The binder covers a largely helical surface of Protein TANC1-like from Percomorphaceae, where charged and polar side chains lie among leucines and isoleucines. It is a nanobody, with three binding loops called CDR1, CDR2 and CDR3. All structures and binding outcomes here are computational estimates, and none has been measured.

Target sequence: MATSKPDILIILLQKLMEEGNLLYKKGKMKEAAQRYQYALRKFPREGFGDDLKAFKDLRVSLYLNLSRCRRKTNVSPSLSVPQTVLCF

Starting nanobody: QVQLVESGGGLVQAGGSLTLSCVASGRTFGRLNMGWFRQAPGKEREFVAAISGVGGTTNYADSVKGRFTISRDDAKNTVYLQMNSLKPEETAVYYCAAGYVYNGVWRPEEASYWGQGTQVTVSS

Folding the sequences together gives this model.
Amino acid sequence: MATSKPDILIILLQKLMEEGNLLYKKGKMKEAAQRYQYALRKFPREGFGDDLKAFKDLRVSLYLNLSRCRRKTNVSPSLSVPQTVLCF
Amino acid sequence: QVQLVESGGGLVQAGGSLTLSCVASGRTFGRLNMGWFRQAPGKEREFVAAISGVGGTTNYADSVKGRFTISRDDAKNTVYLQMNSLKPEETAVYYCAAGYVYNGVWRPEEASYWGQGTQVTVSS
Repeated sequence: MATSKPDILIILLQKLMEEGNLLYKKGKMKEAAQRYQYALRKFPREGFGDDLKAFKDLRVSLYLNLSRCRRKTNVSPSLSVPQTVLCF
Repeated sequence: QVQLVESGGGLVQAGGSLTLSCVASGRTFGRLNMGWFRQAPGKEREFVAAISGVGGTTNYADSVKGRFTISRDDAKNTVYLQMNSLKPEETAVYYCAAGYVYNGVWRPEEASYWGQGTQVTVSS
């Protein structure tokens, strides 16, 4: 097994975050938020295993970036950041 | 667990050059974003440069743009910082950092792993 499903997913999440970040840098906050939100829907429910730190760090950053986007667009965030994500 | 080991620090005259290296442990080096921070005595640790694992995107602190170059060699699990035209105010401990998140300009709390640091001293 040369490539695992967690490796593929981690790379996808990193790419989606970077695409969102580029949109954010261009001032396209709504599109950036949509990209971050899409990435958040791709996380596995469980089975992180040895990749726990990678998934936790990515999830925390995506939530924070999404929240920043929504504050910039004056949209009240309906998405809350779980306490365990912040305490990681 | 990722371990980072820096090398290449030392004493250099103002206007001189140094290359820092950081070797990372782990077969997943390509998933790691790598970066350099520095901390002068009595100051907070500050971002210098970063390079993403995906796409190889680079970012630099404004104070070093055009003089410093970050690069990576995934075959050697190594990130490099080429520092040219060094100034005395760049005297600091330089730290290698790694993480899975890349937002361009890192804050220290966003890094997941740190090296022990390498001293760079730029004399007048």

Numbering is sequential along each chain and follows no antibody scheme. Each mutant is built on the working design, the best so far, and compared with it. Residues belong to the binder unless labelled as the target's.

## Mutant 1: N33→K/N103→L/R107→Y

In CDR1, N33 grazes target Q14. In CDR3, N103 hydrogen-bonds to target N21, S61 and N65, while R107 sits near the like-charged target R68. Substituting all three greatly loosens the predicted grip.

No reliable bound structure emerges. Leucine cannot make asparagine's side-chain hydrogen bonds, a possible cost, but any of the substitutions could be responsible.

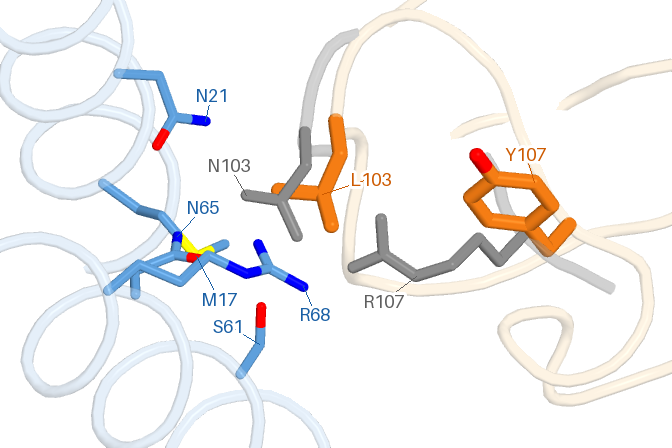
N103→L/R107→Y near target N21, S61, N65 and R68, with old side chains gray, new ones orange and target residues blue. In every panel, a dashed line is a polar contact in that particular model; the text follows the consensus of the predictions, so the two can differ.

## Mutant 2: Y102→A

Y102 in CDR3 makes a backbone hydrogen bond with target N21. With alanine here, the mutant is predicted to bind about as tightly as the working design.

A102 has no steady contact, and N103 loses its bonds to target S61 and N65. The ring appears dispensable, though the contacts do not explain why these losses cost so little. Tyrosine stays.

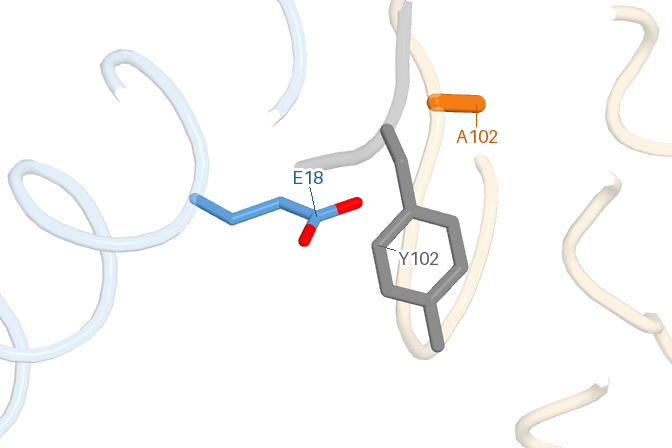
Y102→A beside target E18.

## Mutant 3: Y100→L

Y100 in CDR3 rests against target K53 and A54 and makes a backbone hydrogen bond with target Q14. In predicted binding, leucine is a large step backward.

The nanobody can no longer be placed with confidence, which suggests that hydrophobicity alone is not enough at this position.

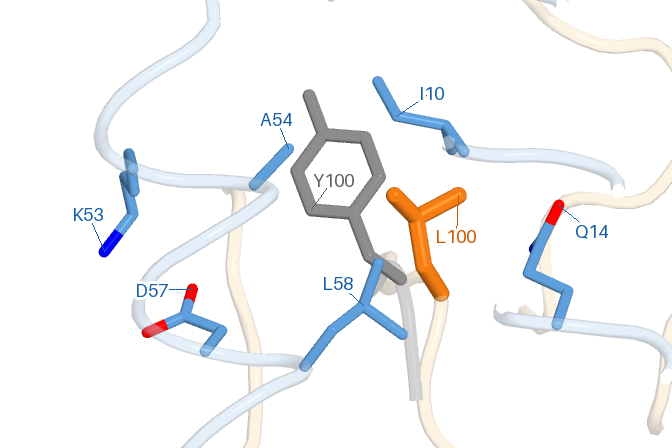
Y100→L among target Q14, K53, A54 and L58.

## Mutant 4: N59→V/Y100→R/S112→L

N59 in CDR2 has no lasting contact. Y100 and its CDR3 partner S112 both touch target K53, and S112 hydrogen-bonds to target D57. Against the working design, this mutant is predicted to bind far more weakly.

There is no dependable complex to inspect. Arginine might repel target K53, and leucine lacks serine's hydroxyl, but the effects cannot be separated.

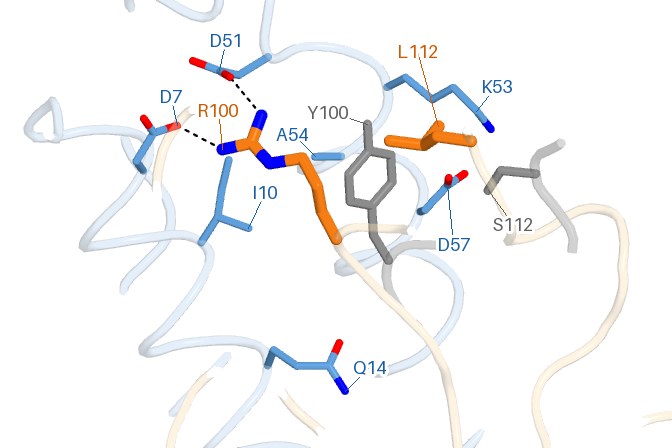
Y100→R/S112→L near target K53, A54 and D57.

## Mutant 5: S112→T

Now only S112 changes, beside target K53 and D57. We estimate that threonine leaves binding essentially unchanged.

T112 keeps the hydrogen bond to target D57, although both it and Y113 lose packing against target K53. The retained hydroxyl probably accounts for the tolerance. Serine stays.

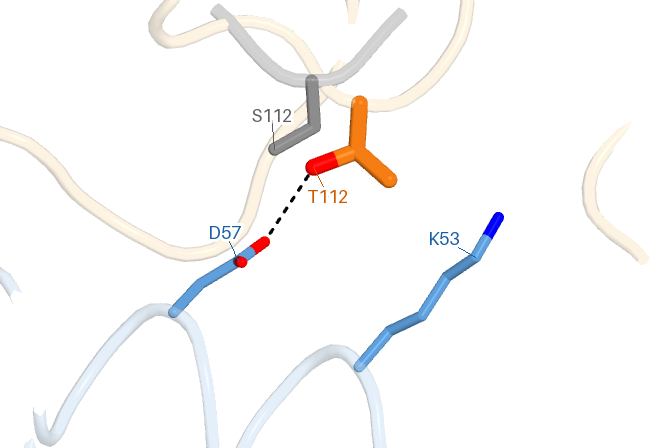
S112→T beside target K53 and D57.

## Mutant 6: Y100→V

Valine replaces the ring that lies against target K53 and A54. Predicted recognition of the target is intact.

V100 keeps the backbone bond to target Q14 and packs against target A54 and L58. Unlike leucine, valine branches at its beta carbon, which may help an aliphatic residue fit here. With no gain, it is not carried forward.

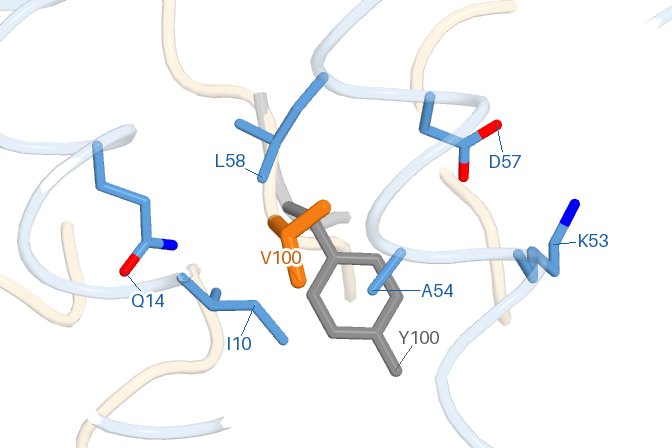
Y100→V among target Q14, K53, A54 and L58.

## Mutant 7: S112→W

The serine touching target K53 and bonding to target D57 becomes tryptophan. The predicted grip loosens.

The binding geometry becomes uncertain. Given that threonine is tolerated, excess bulk or the missing hydroxyl is a likely cause.

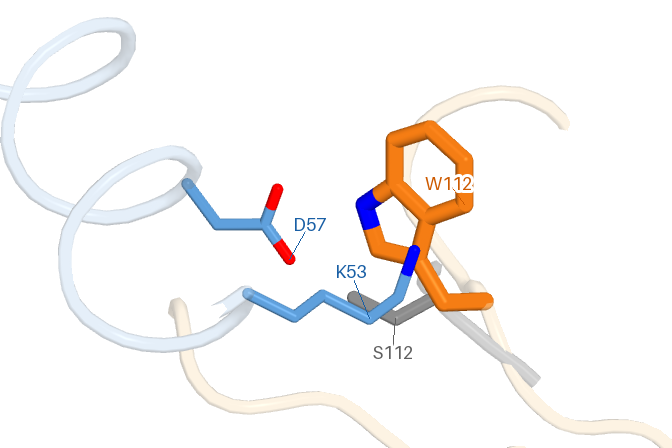
S112→W beside target K53 and D57.

## Mutant 8: F29→S/Y100→I/Y102→M

F29 in CDR1 has no steady contact, while Y100 and Y102 make backbone bonds to target Q14 and N21, respectively. The resulting mutant is predicted to bind more tightly and becomes the working design.

S29 hydrogen-bonds to target D51. I100 keeps its backbone bond and, like valine, packs against target A54 and L58, while M102 only brushes target N21. The new polar bond and beta-branched packing may outweigh the loss of R31's salt bridges to target D7 and D51, but no single substitution can take the credit.

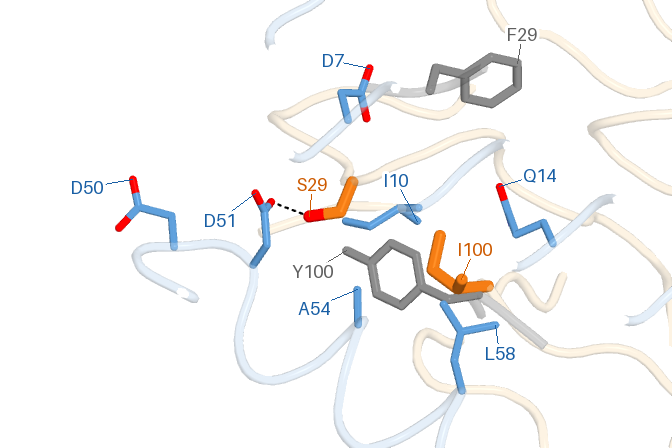
F29→S/Y100→I near target Q14, D51, A54 and L58.

## Mutant 9: R31→N/S52→R/R107→S

R31 in CDR1 now lies against target I11, with a backbone bond to target Q14. S52 in CDR2 hydrogen-bonds to target E18, and R107 has no stable contact. For predicted binding, this combination is a major setback.

No trustworthy arrangement is found, so the cause stays open. Crowding by arginine at position 52 is one possibility.

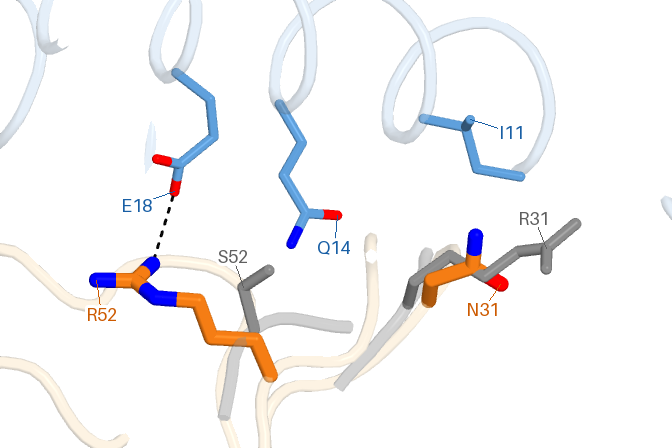
R31→N/S52→R near target I11, Q14 and E18.

## Mutant 10: G30→Y/V54→I

G30 in CDR1 makes a backbone bond to target D7, and V54 in CDR2 sits against target Q14 and K15. Compared with the working design, the mutant is predicted to bind more weakly.

Y30 meets target I11, and I54 meets target Q14 and E18. R27 gains a salt bridge to target D7, but the bonds made by G30 and S29 disappear. Added bulk may disturb the seating of either loop.

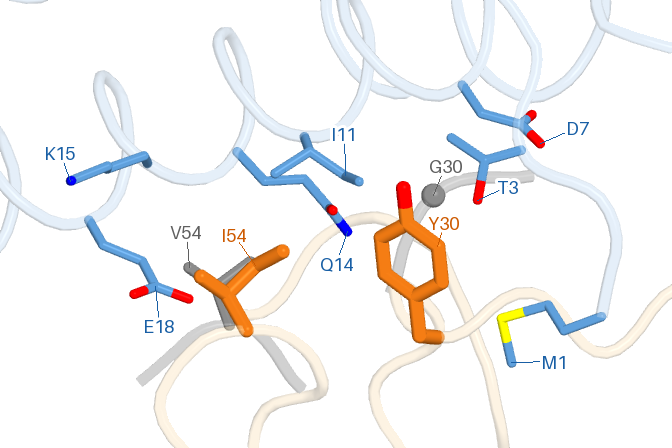
G30→Y/V54→I near target D7, I11, Q14, K15 and E18.

## Mutant 11: G55→L

G55 in CDR2 scarcely reaches target E18. We estimate that leucine boosts binding, and it joins the working design.

L55 lies across target K15, E18 and E19, and both it and G53 make backbone bonds to target E18. Charged side chains have hydrocarbon stems, and leucine probably covers these while helping the loop settle.

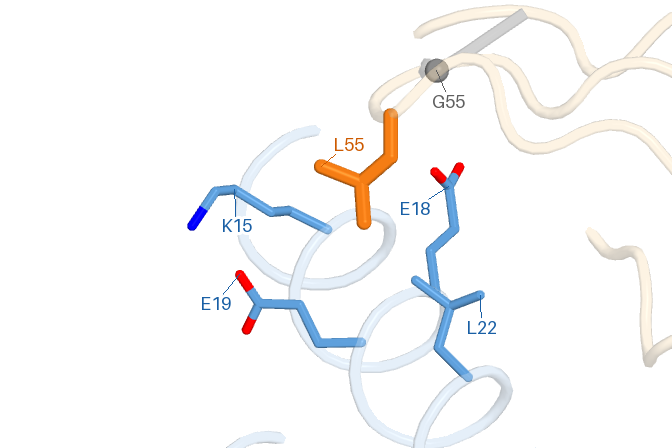
G55→L among target K15, E18, E19 and L22.

## Mutant 12: R31→N/S52→R

R31 touches target I11 and Q14, while S52 both packs against and hydrogen-bonds to target E18. In this mutant, predicted recognition is poorer.

N31 preserves the old contacts, and R52 forms a salt bridge with target E18. However, G53 and V54 lose their backbone bonds to that glutamate. A new charge pair may not repay the loss of a close loop fit, although N31 could also contribute.

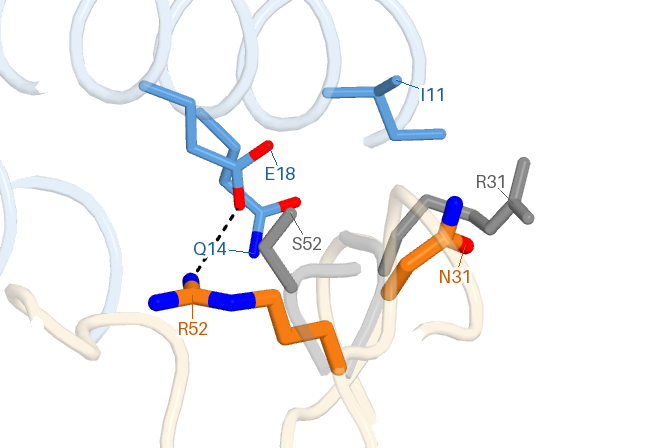
R31→N/S52→R beside target I11, Q14 and E18.

## Mutant 13: G56→L/N103→R

G56 in CDR2 skims target E18, and N103 hydrogen-bonds to target S61 and N65. Substituting both tightens the predicted grip, and both are carried forward.

L56 still makes little contact. R103 stretches along target S61, L64 and N65, hydrogen-bonds to target N65, and makes backbone bonds with target N21, N65 and R68. These contacts plausibly outweigh the nearby positive charge of target R68, though neither substitution is tested alone.

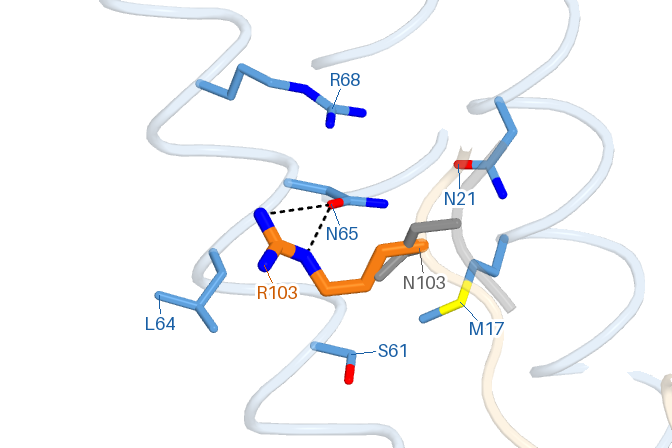
N103→R among target N21, S61, L64, N65 and R68.

## Mutant 14: G30→L/L55→G/T57→R

G30 lightly touches target D7, I10, I11 and Q14. L55 covers target K15, E18 and E19, and T57 in CDR2 rests on target L22. The resulting mutant is predicted to be a far looser binder.

The nanobody shifts, with L30 against target D7 and I10 and R57 salt-bridged to target E18. G55 has no steady contact, and S52 loses its hold on target E18. Undoing the helpful G55→L substitution probably explains part of the decline.

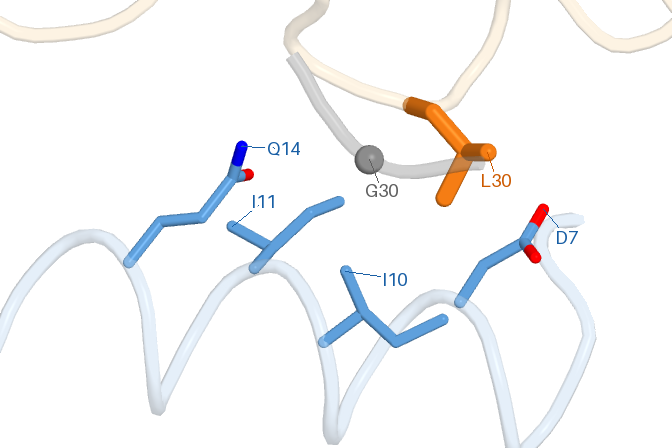
G30→L near target D7, I10, I11 and Q14.

## Mutant 15: R31→A/L55→F/G104→Y

R31 leans on target I11, L55 covers the patch around target E18, and G104 in CDR3 grazes target N21. In predicted binding, these substitutions are a large step backward.

A31 loses its packing, while F55 keeps leucine's contacts. Y104 reaches target N21, Y24, N65 and R68, but R103 loses backbone bonds to target N65 and R68, as does G53 to target E18. The larger rings may add contact at their neighbours' expense.

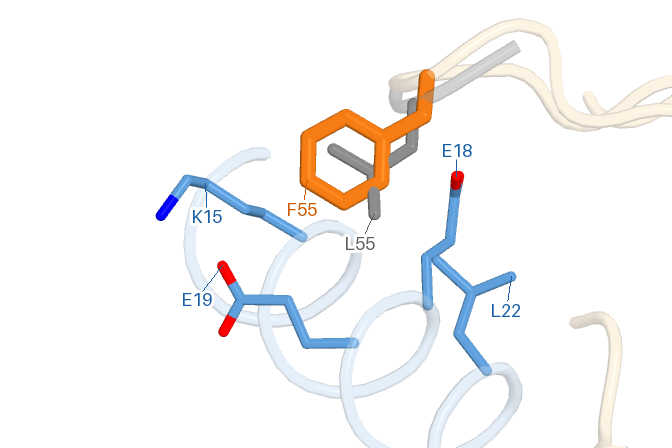
L55→F among target K15, E18, E19 and L22.

## Mutant 16: G53→V/L55→D

G53 and L55 both make backbone bonds to target E18, and L55 also packs there. Against the working design, this mutant is predicted to bind much more weakly.

The nanobody moves, V53 barely reaches target Q14, and D55 puts a negative charge near target E18. Repulsion, lost packing and crowding at the former glycine could all contribute.

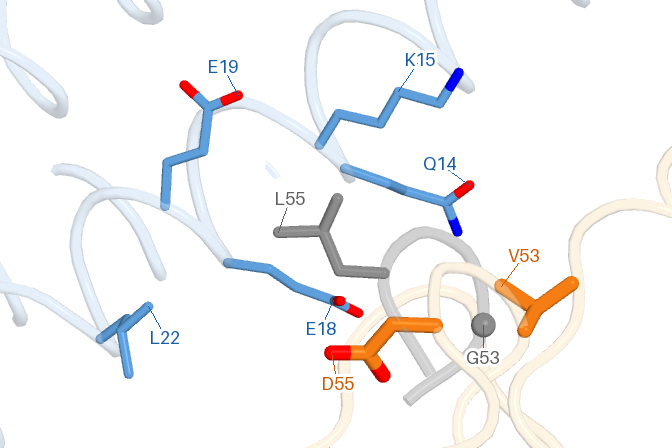
G53→V/L55→D near target Q14, K15, E18 and E19.

## Mutant 17: G30→W/L55→S/V101→G

G30 skims the surface around target I10, L55 covers target K15, E18 and E19, and V101 in CDR3 contacts target D57 and L58. We estimate that these substitutions sharply diminish binding.

In a shifted complex, W30 meets target I10 and A54, S55 hydrogen-bonds to target E18, and G101 makes a backbone bond to target S61. These contacts apparently fail to replace the packing of L55 and V101, though the individual effects are unresolved.

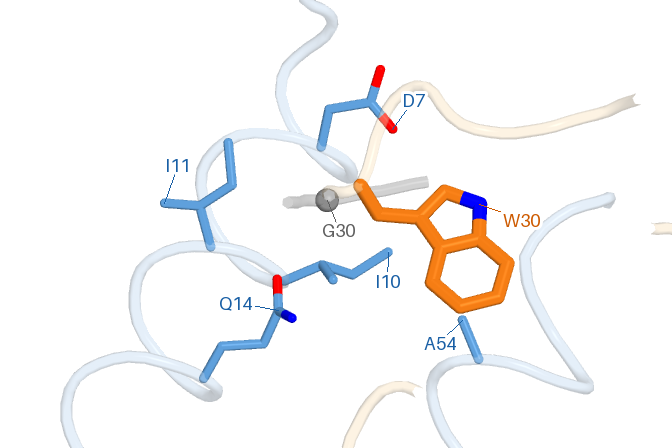
G30→W near target D7, I10, I11, Q14 and A54.

## What the target wants

The best design is mutant 13, which carries F29→S/G55→L/G56→L/Y100→I/Y102→M/N103→R. Its interface is modelled with confidence, and it is predicted to bind far better than the starting nanobody.

Final sequence: QVQLVESGGGLVQAGGSLTLSCVASGRTSGRLNMGWFRQAPGKEREFVAAISGVLLTTNYADSVKGRFTISRDDAKNTVYLQMNSLKPEETAVYYCAAGIVMRGVWRPEEASYWGQGTQVTVSS

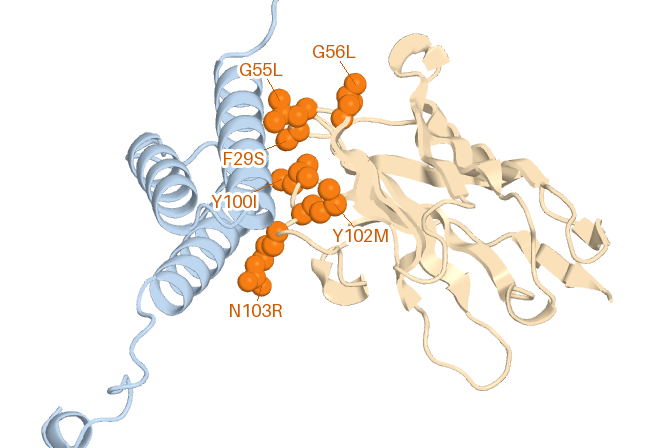
The whole final complex, with the target pale blue, the binder pale orange and side chains that differ from the start as orange spheres.

In CDR2, the predictions favor a close fit around target E18: small residues at 52 and 53, valine at 54 and leucine at 55, with backbone hydrogen bonds along the loop. L55 is the only gain isolated by a single substitution. T57 and N59 extend this contact to target L22 and K25.

In CDR3, they favor compact, beta-branched side chains at 100 and 101 against target L58, and a long, polar arginine at 103 along target S61, L64 and N65. Position 102 needs no ring, and 112 accepts either serine or threonine. In CDR1, the favored design offers the hydroxyl of S29 to target D51 and keeps R31 against target I11 and Q14.

The predictions argue against leucine at 100 and tryptophan at 112. Less certainly, because these substitutions come in combinations, they also disfavor bulk at 30, 52, 53 or 104, arginine at 100, and small or acidic residues at 55. Extra salt bridges or larger side chains tend not to pay when existing hydrogen bonds and packing are lost with them.